The target is Rv1813c, an uncharacterized protein from Mycobacterium tuberculosis. The site spans several strands, their neighboring loops and a little helix, offering a mix of aromatic rings, small residues and charges. The binder is an antibody Fv.

Target sequence: HLANGSMSEVMMSEIAGLPIPPIIHYGAIAYAPSGASGKAWHQRTPARAEQVALEKCGDKTCKVVSRFTRCGAVAYNGSKYQGGTGLTRRAAEDDAVNRLEGGRIVNWACN

Starting design: VH: QITLKESGPTLVKPTQTLTLTCTFSGFSLDTFGVALSWIRQPPGKALEWLASIYIHDVKKYNPSLKSRLTVTKDTSKNQVVLTMTNMDPVDTATYYCARQDPQPFSYWGQGTLVTVSS VL: DIQMTQSPSSLSTSVGDRVTITCRASQDIQDSLAWYQQKPGKAPKLLIYDADELGSGVASRFSGSGSGTDFTFTISSLQPEDVATYFCQQYDSDPKTFGQGTKLEIK

In silico complex, binder last:
């Protein structure tokens, strides 16, 4: 798979211009019914993000409520959590509130 | 008006178990996202978080001290109790209870100094 | 555990001066950082949360900034009643950890 030119030219071009594996980071936010929470960002896989969020949340009743690759947020209306996502914090927060029909933002994170 | 007050012994001998009570008013620990926490401050040193308790008996402990700590609550009496076993002179500190809502400690008790010595 | 390192450890300045205190986290905590004021013999008082949000009833001369690992606390014009020790605290992950404090005095 080494192309023309010297090995160094191809390798430098491949490294510099490679379809560099997109550094996709994953995040998650977890909540317990009590309001205990945890969040993760900059994780290499979705499973790791969920695991870290659940560990930080620190209770057996914790569940992941938001999963994101850019920004995530969580809204709460007094009885129900709703996750949201977006390209920015504000977009994720708006998404969470819109899906819940009100409530307030209780957490957010960005990669 | 939110208030918190710590009570318990001010002098404890090494190896004894410390029991501290935080009595609070002006809020319910049955509220989503509200936790009551114990934090200590050795003289002249940084604050150290010990434990937190939420509704539904959800508890979190500082891992470095978890084997020595128990936190319980009685919501009907607005009290939270901290038990810390096997006290040592290095555990001499002012012990605070504080309210989280939901993240930072927005309300604190005045603290109680606990001295551990023979 | 996330270590919080404050600078400077003490500071002496004049009424009306601008005060700047910094806090560094040993890993990225986004904006999950609070600043507290503690006067001798008293419990801490929350001043700033989420790195830059002013606590309820807190004077506007206090402010915070930063995200990630580097954070700054500022008093825009020092008042006599601001003599205290100031602490940062992270609440991104347990155990929640505090900076060692900065003692602020007036010359």
């Amino acid at each position: 798979h080494l192309a023309n030119g010297s090995m160094s030219e191809v390798m430098m071009s491949e490294i510099a211009g490679l379809p560099i594996p997109p550094i996709i980071h994953y995040g998650a936010i977890a909540y317990a019914p009590s309001g205990a929470s945890g969040k993760a960002w900059h994780q290499r896989t979705p499973a790791r993000a969920e695991q870290v969020a659940l560990e930080k949340c620190g209770d057996k009743t914790c569940k992941v409520v938001s999963r994101f690759t850019r920004c995530g947020a969580v809204a709460y209306n007094g009885s129900k959590y709703q996750g949201g996502t977006g390209l920015t914090r504000r977009a994720a927060e708006d998404d969470a509130v819109n899906r819940l029909e009100g409530g307030r933002i209780v957490n957010w994170a960005c990669n | 008006q939110i208030t918190l007050k710590e009570s318990g012994p001010t002098l404890v001998k090494p190896t004894q178990t410390l029991t501290l009570t935080c009595t609070f008013s002006g809020f319910s620990l049955d509220t989503f996202g509200v936790a009551l926490s114990w934090i200590r401050q050795p003289p002249g040193k940084a604050l150290e978080w010990l434990a937190s308790i939420y509704i539904h008996d959800v508890k979190k402990y500082n891992p470095s001290l978890k084997s020595r700590l128990t936190v319980t609550k009685d919501t009907s009496k607005n009290q939270v109790v901290l038990t810390m076993t096997n006290m040592d002179p290095v555990d001499t500190a002012t012990y605070y209870c504080a309210r989280q809502d939901p993240q930072p400690f927005s309300y604190w008790g005045q603290g109680t100094l606990v001295t551990v010595s023979s | 555990d996330i270590q919080m390192t404050q600078s400077p450890s003490s500071l002496s300045t004049s009424v009306g001066d601008r005060v700047t205190i910094t806090c560094r986290a040993s890993q990225d905590i986004q904006d999950s950082l609070a600043w507290y004021q503690q006067k001798p013999g008293k419990a801490p008082k929350l001043l700033i949360y989420d790195a830059d949000e002013l606590g309820s009833g807190v004077a506007s001369r206090f402010s915070g900034s930063g995200s990630g690992t580097d954070f700054t606390f500022t008093i825009s014009s020092l008042q006599p009643e601001d003599v205290a020790t100031y602490f940062c605290q992270q609440y991104d992950s347990d155990p929640k950890t505090f900076g060692q404090g900065t003692k602020l005095e007036i010359k």

Binder residues carry H: for the heavy chain or L: for the light chain, and target residues have no prefix. Numbering runs sequentially along each chain, without an antibody scheme.

At the start, H:Phe32 rests against Tyr31, Ser34, Gly35, Tyr76 and Tyr81, while CDR-H2 gathers around Ser34. The light chain meets Trp41 and Trp108, and L:Asp92 forms a salt bridge with Lys56.

Each trial makes one swap in the reference, the best design so far. Every structure here, like every gain, loss or tie, is estimated by computation rather than measured.

## Trial 1: H:Tyr54

What happens with H:Tyr54→Gln in CDR-H2? The modelled interaction gets much weaker. Tyrosine lies against Ser34, Gly35 and Ala36, whose small size lets a ring approach the backbone. With the more flexible glutamine, the binder cannot be placed reliably, so the cause of the loss stays uncertain. The reference keeps tyrosine.

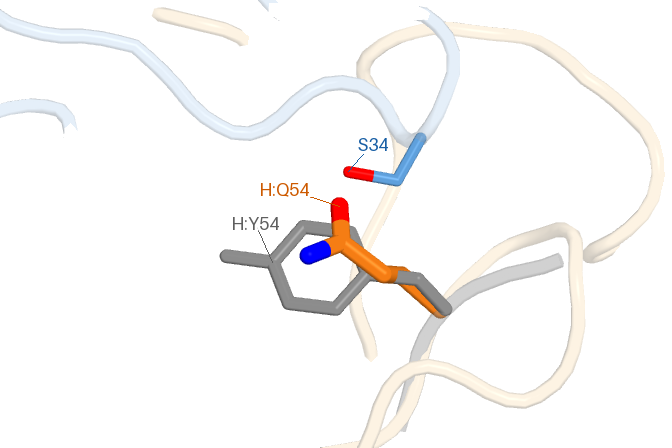
H:Tyr54→Gln near Ser34, with the old binder laid onto the new pose, the old side chain in gray, the new in orange and target residues in blue. Throughout, dashed lines are the polar contacts of just the one model drawn; the description keeps to bonds found in a majority of the models.

## Trial 2: H:Lys60

How does H:Lys60→Trp fare, further along that loop? It brings a large predicted loss and is dropped. Lysine donates a hydrogen bond to the backbone of Cys57, whereas the variant has no dependable pose. A rigid, bulky indole may be a poor substitute for a slender chain that reaches backbone oxygen.

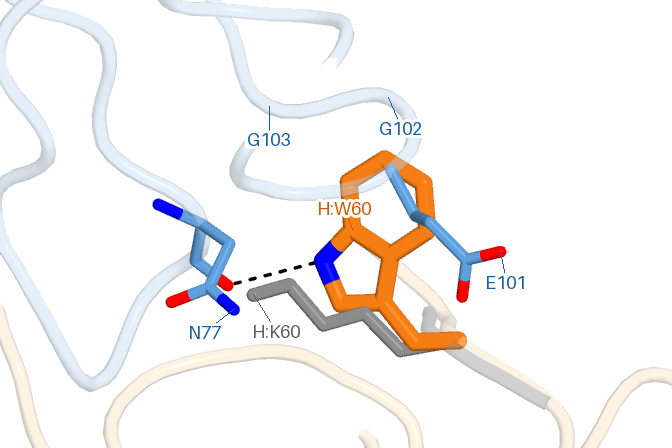
H:Lys60→Trp with Asn77, Glu101, Gly102 and Gly103, the old binder overlaid on the new pose.

## Trial 3: H:Lys59

What about H:Lys59→Phe next door? This is computed to be highly unfavorable, so lysine stays. It has no lasting contact with the target, yet its replacement leaves the binder's position uncertain. The contacts do not explain this result.

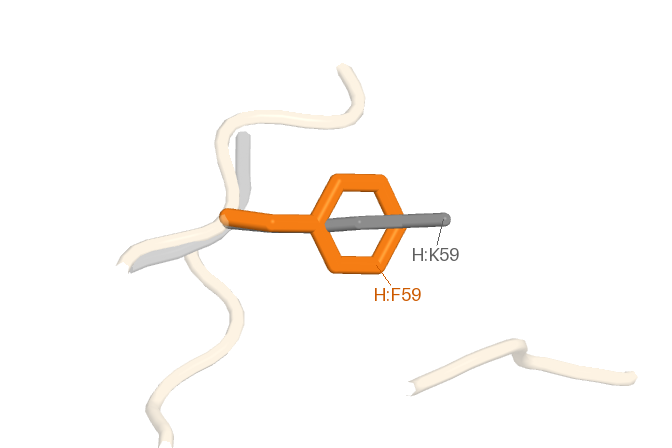
H:Lys59→Phe, with the old binder laid onto the new pose and no target residue near enough to draw.

## Trial 4: L:Asp28

What does L:Asp28→Phe do in CDR-L1? It is predicted to weaken binding greatly and is discarded. Aspartate both touches Trp41 and hydrogen-bonds to it. No trustworthy arrangement emerges with phenylalanine, whose side chain cannot make that bond. The polar contact may suit this tryptophan better than another ring would.

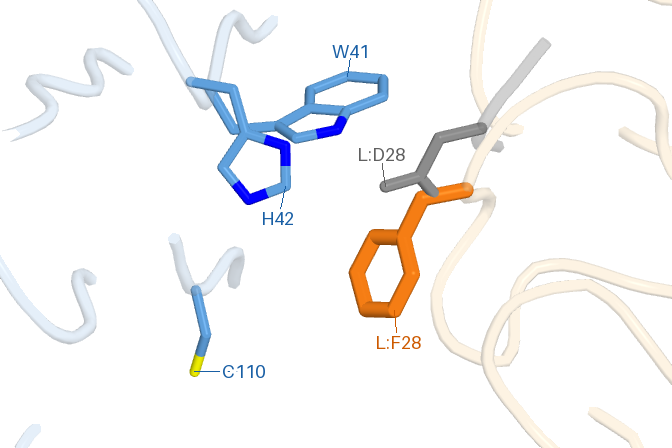
L:Asp28→Phe with Trp41, His42 and Cys110.

## Trial 5: H:Gln103

Does H:Gln103→Thr in CDR-H3 help or hurt? The modelled interaction gets weaker, and glutamine remains. Neither glutamine nor the shorter, branched threonine holds a steady target contact. Elsewhere, H:Phe32 gains contact with Pro33, L:Asp28 hydrogen-bonds to His42, and L:Asn-like polar neighbor L:Gln30 leans on Cys110. These additions leave the loss unexplained.

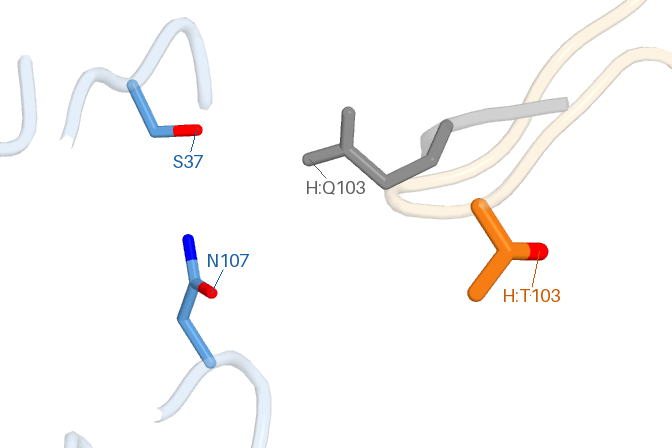
H:Gln103→Thr with Ser37 and Asn107.

## Trial 6: L:Ser32

What follows from L:Ser32→Trp? A large predicted loss follows, so the reference is unchanged. Serine only grazes Lys39, and the tryptophan variant finds no reliable placement. One possible reading is that there is too little room here for so large a ring.

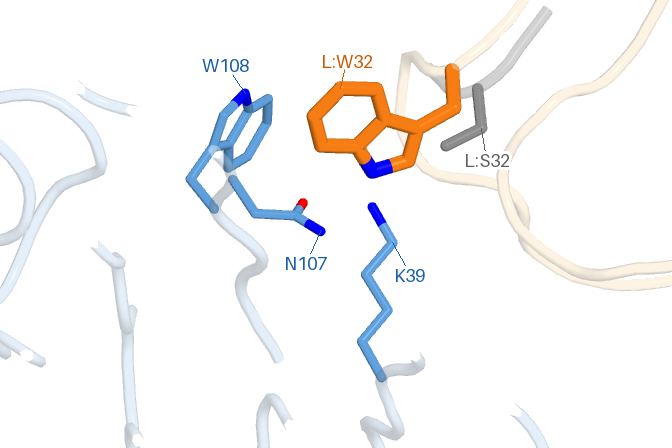
L:Ser32→Trp with Lys39, Asn107 and Trp108.

## Trial 7: L:Gln30

What comes of shortening a side chain with L:Gln30→Asn? The swap is predicted to strengthen binding and enters the reference. Glutamine touches Trp41 and Ala109 and hydrogen-bonds to the Cys110 backbone, while asparagine keeps only the Trp41 contact. A shorter amide may cost less flexibility to hold in place, but the contacts alone do not account for the gain.

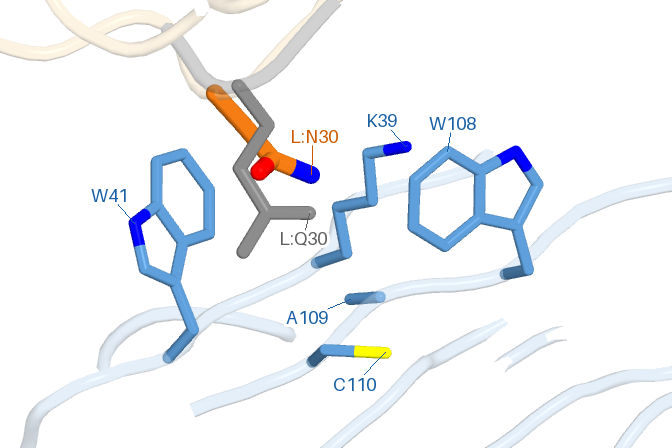
L:Gln30→Asn with Lys39, Trp41, Trp108, Ala109 and Cys110.

## Trial 8: H:Tyr54

How does the design respond to another ring, with H:Tyr54→His? Its modelled interaction becomes far weaker, and tyrosine is retained. In this reference, tyrosine rests on Ala36; with histidine, no convincing pose emerges. An aromatic ring alone is apparently not enough here, though the contacts do not show why.

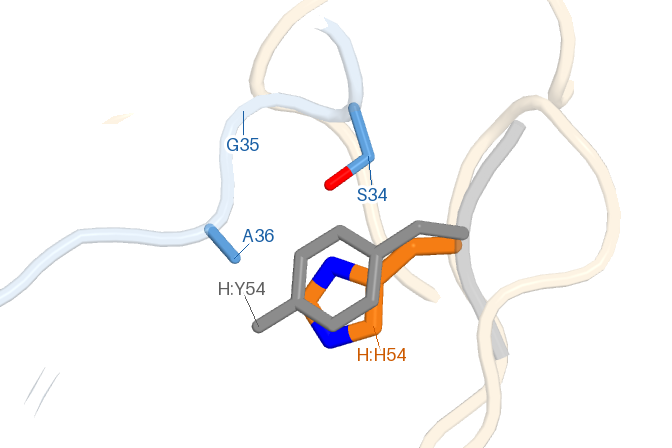
H:Tyr54→His with Ser34, Gly35 and Ala36.

## Trial 9: L:Ser93

What does L:Ser93→Asp bring to CDR-L3? It is computed to be strongly unfavorable and is set aside. Serine just brushes Lys56, and although an acid could in principle pair with that lysine, the variant's pose is unresolved. L:Asp92 is already next door, so repulsion between adjacent acids might disturb the loop.

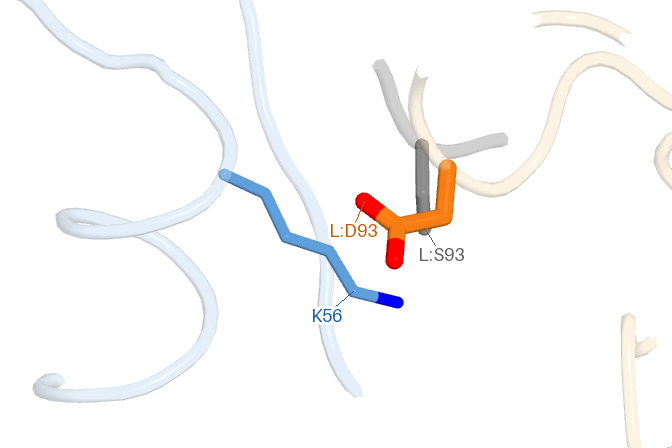
L:Ser93→Asp with Lys56.

## Trial 10: H:Ile55

Which way does H:Ile55→Gln move the design? It gives a predicted loss, so isoleucine stays. Both side chains sit against Ser34. The variant also brings H:Tyr54 against Gly35 and adds hydrogen bonds from H:Gln103 to the Val106 backbone and from L:Asp28 to His42. No lost contact explains the result, but a branched, nonpolar side chain may fit this spot better.

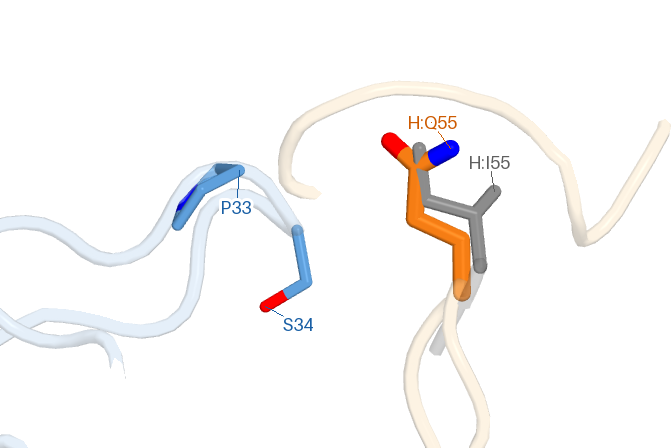
H:Ile55→Gln with Pro33 and Ser34.

## Trial 11: H:Pro102

What is the effect of H:Pro102→Phe in CDR-H3? The modelled interaction gets stronger, and this becomes the reference. Proline makes no steady target contact, whereas phenylalanine reaches Tyr76, Arg104 and Val106. Tyrosine's ring, arginine's long side chain and valine's methyl groups all offer surface for a phenyl ring, so covering this patch plausibly explains the gain.

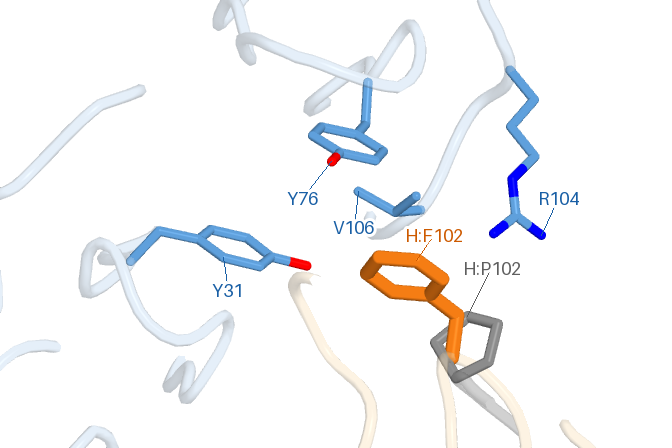
H:Pro102→Phe with Tyr31, Tyr76, Arg104 and Val106.

## Trial 12: L:Asp31

What if L:Asp31→Gly removes a side chain altogether? Predicted binding is about the same, and the reference keeps aspartate. Here aspartate forms a salt bridge with Lys39 and both touches and hydrogen-bonds to Trp108. Glycine gives all that up.

Meanwhile, H:Tyr54 meets Gly35, and H:Gln103 and L:Asn30 hydrogen-bond to the backbones of Val106 and Cys110, respectively. These may compensate, or aspartate's bonds may barely repay the cost of shedding water.

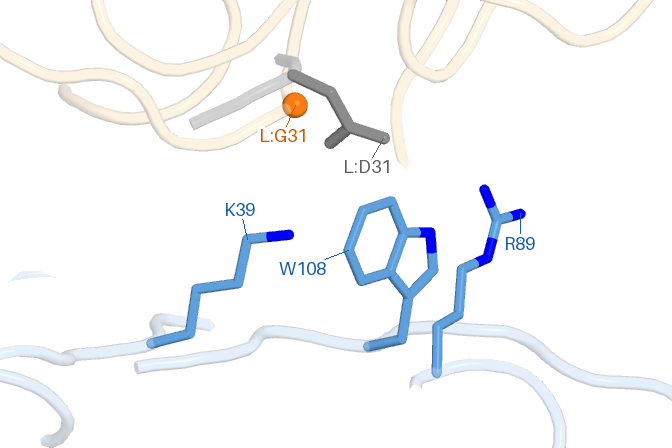
L:Asp31→Gly with Lys39, Arg89 and Trp108.

## Trial 13: H:Tyr54

Where does H:Tyr54→Ser lead? The modelled interaction is essentially unchanged, and the swap is not carried forward. Tyrosine touches Ser34 and Ala36, while serine keeps only Ser34. Backbone hydrogen bonds appear between H:Gly33 and Pro33 and between H:Val34 and Ser34, and H:Ile55 reaches Pro33. However, H:Phe32 loses contact with Tyr31, Ser34 and Gly35.

A small residue may let the loops resettle in a way glutamine and histidine do not. The reference has also changed since those trials, so size may not be the whole reason.

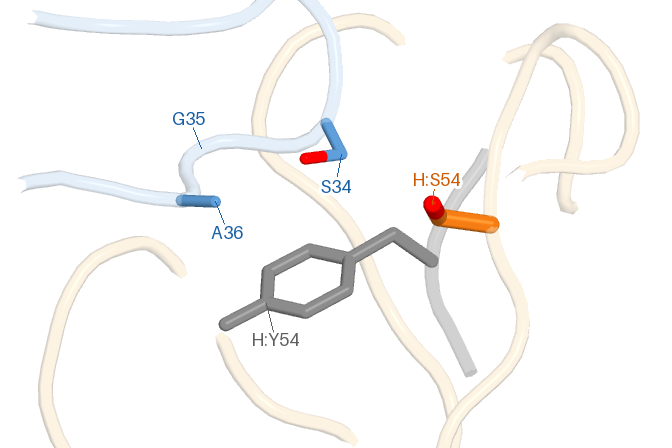
H:Tyr54→Ser with Ser34, Gly35 and Ala36.

## Trial 14: H:Val58

How does H:Val58→Phe turn out? It is computed to be favorable and joins the reference. Valine touches Ser34 and Asp59; phenylalanine keeps both and extends to Ala36 and Gly58. Its flat ring probably lies well across these small residues.

Nearby, H:Tyr54 gains Gly35, H:Ile55 gains Pro33, and H:Lys60 hydrogen-bonds to the Lys56 backbone. Ser34 loses its contact with H:Phe32 and its backbone bond with H:Gly33, so the predicted gain comes with some rearrangement.

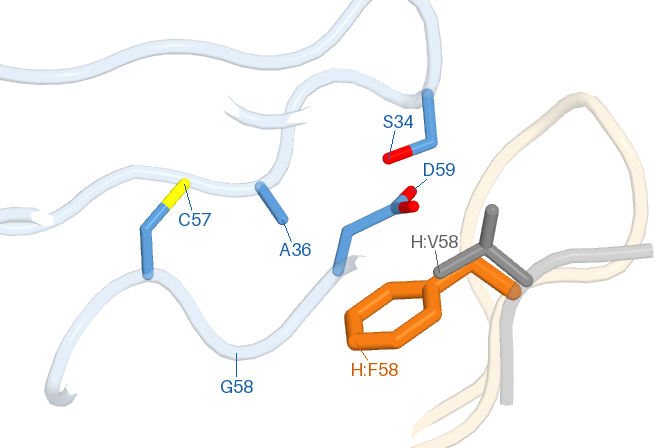
H:Val58→Phe with Ser34, Ala36, Cys57, Gly58 and Asp59.

## Trial 15: L:Ile29

What does L:Ile29→Met change? It is predicted to weaken binding and is left out. Either residue only skims Trp41. The variant adds a hydrogen bond between L:Asp28 and His42, and L:Asp50 now touches and hydrogen-bonds to Trp108. None of this explains a loss; perhaps the branched isoleucine supports the shape of CDR-L1 better.

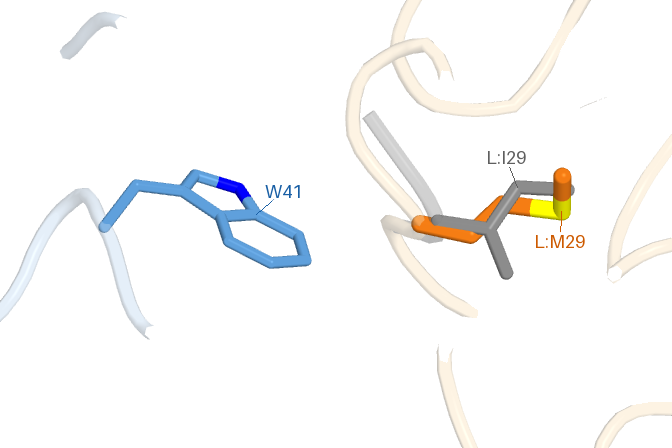
L:Ile29→Met with Trp41.

## Trial 16: H:Ile55

What happens when H:Ile55→Glu introduces a charge? The result is a predicted loss, and isoleucine is kept. Isoleucine rests on Pro33 and Ser34, while glutamate loses Pro33, keeps Ser34 and adds a backbone-to-backbone hydrogen bond there. H:Phe32 trades Gly35 for Ala32, H:Phe102 reaches Tyr81, and H:Gln103 bonds to the Val106 backbone. Together with the glutamine result, this suggests that long polar side chains suit the position less well than isoleucine.

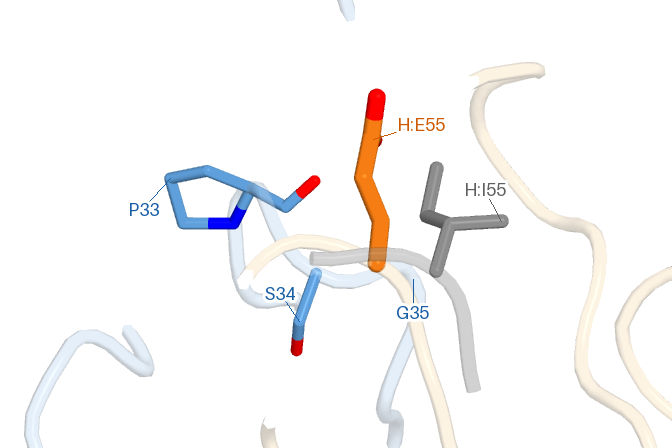
H:Ile55→Glu with Pro33, Ser34 and Gly35.

## What the predictions favor

The best design carries L:Gln30→Asn, H:Pro102→Phe and H:Val58→Phe. Its modelled interaction is much stronger than that of the starting design, and its interface is predicted with moderate confidence.

Final design: VH: QITLKESGPTLVKPTQTLTLTCTFSGFSLDTFGVALSWIRQPPGKALEWLASIYIHDFKKYNPSLKSRLTVTKDTSKNQVVLTMTNMDPVDTATYYCARQDFQPFSYWGQGTLVTVSS VL: DIQMTQSPSSLSTSVGDRVTITCRASQDINDSLAWYQQKPGKAPKLLIYDADELGSGVASRFSGSGSGTDFTFTISSLQPEDVATYFCQQYDSDPKTFGQGTKLEIK

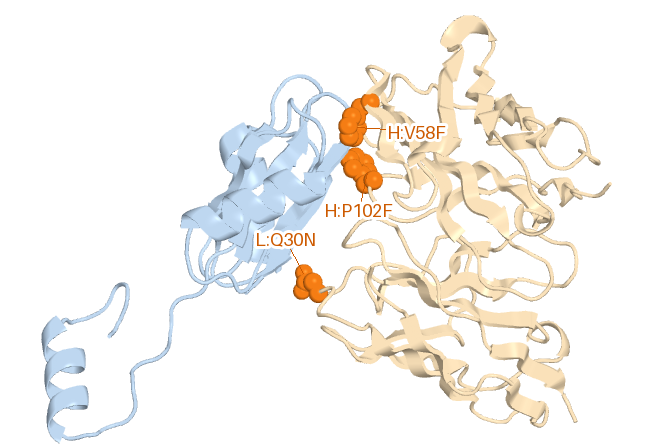
The whole final complex, with the target pale blue, the binder pale orange and the side chains that differ from the start as orange spheres.

On the heavy chain, the predictions favor aromatic and nonpolar coverage. H:Phe58 spans Ser34, Ala36, Gly58 and Asp59, H:Phe102 covers Arg104 and Val106, and H:Ile55 sits on Pro33 and Ser34. H:Tyr54 lies along Ser34 to Ala36, though serine is tolerated in the one setting tried. H:Lys60 supplies a hydrogen bond to the target backbone. H:Phe32 and H:His56 also line the interface but are untested.

On the light chain, they favor short polar residues around Trp41: L:Asp28 and L:Asn30, alongside the untested L:Asp92, which also pairs with Lys56. The contacts of L:Asp31 appear dispensable.

The predictions argue against bulky rings in place of H:Lys59, H:Lys60, L:Asp28 or L:Ser32, glutamine or histidine at H:Tyr54, and long polar side chains at H:Ile55. They also disfavor aspartate at L:Ser93, methionine at L:Ile29 and threonine at H:Gln103, even though those positions make little direct contact.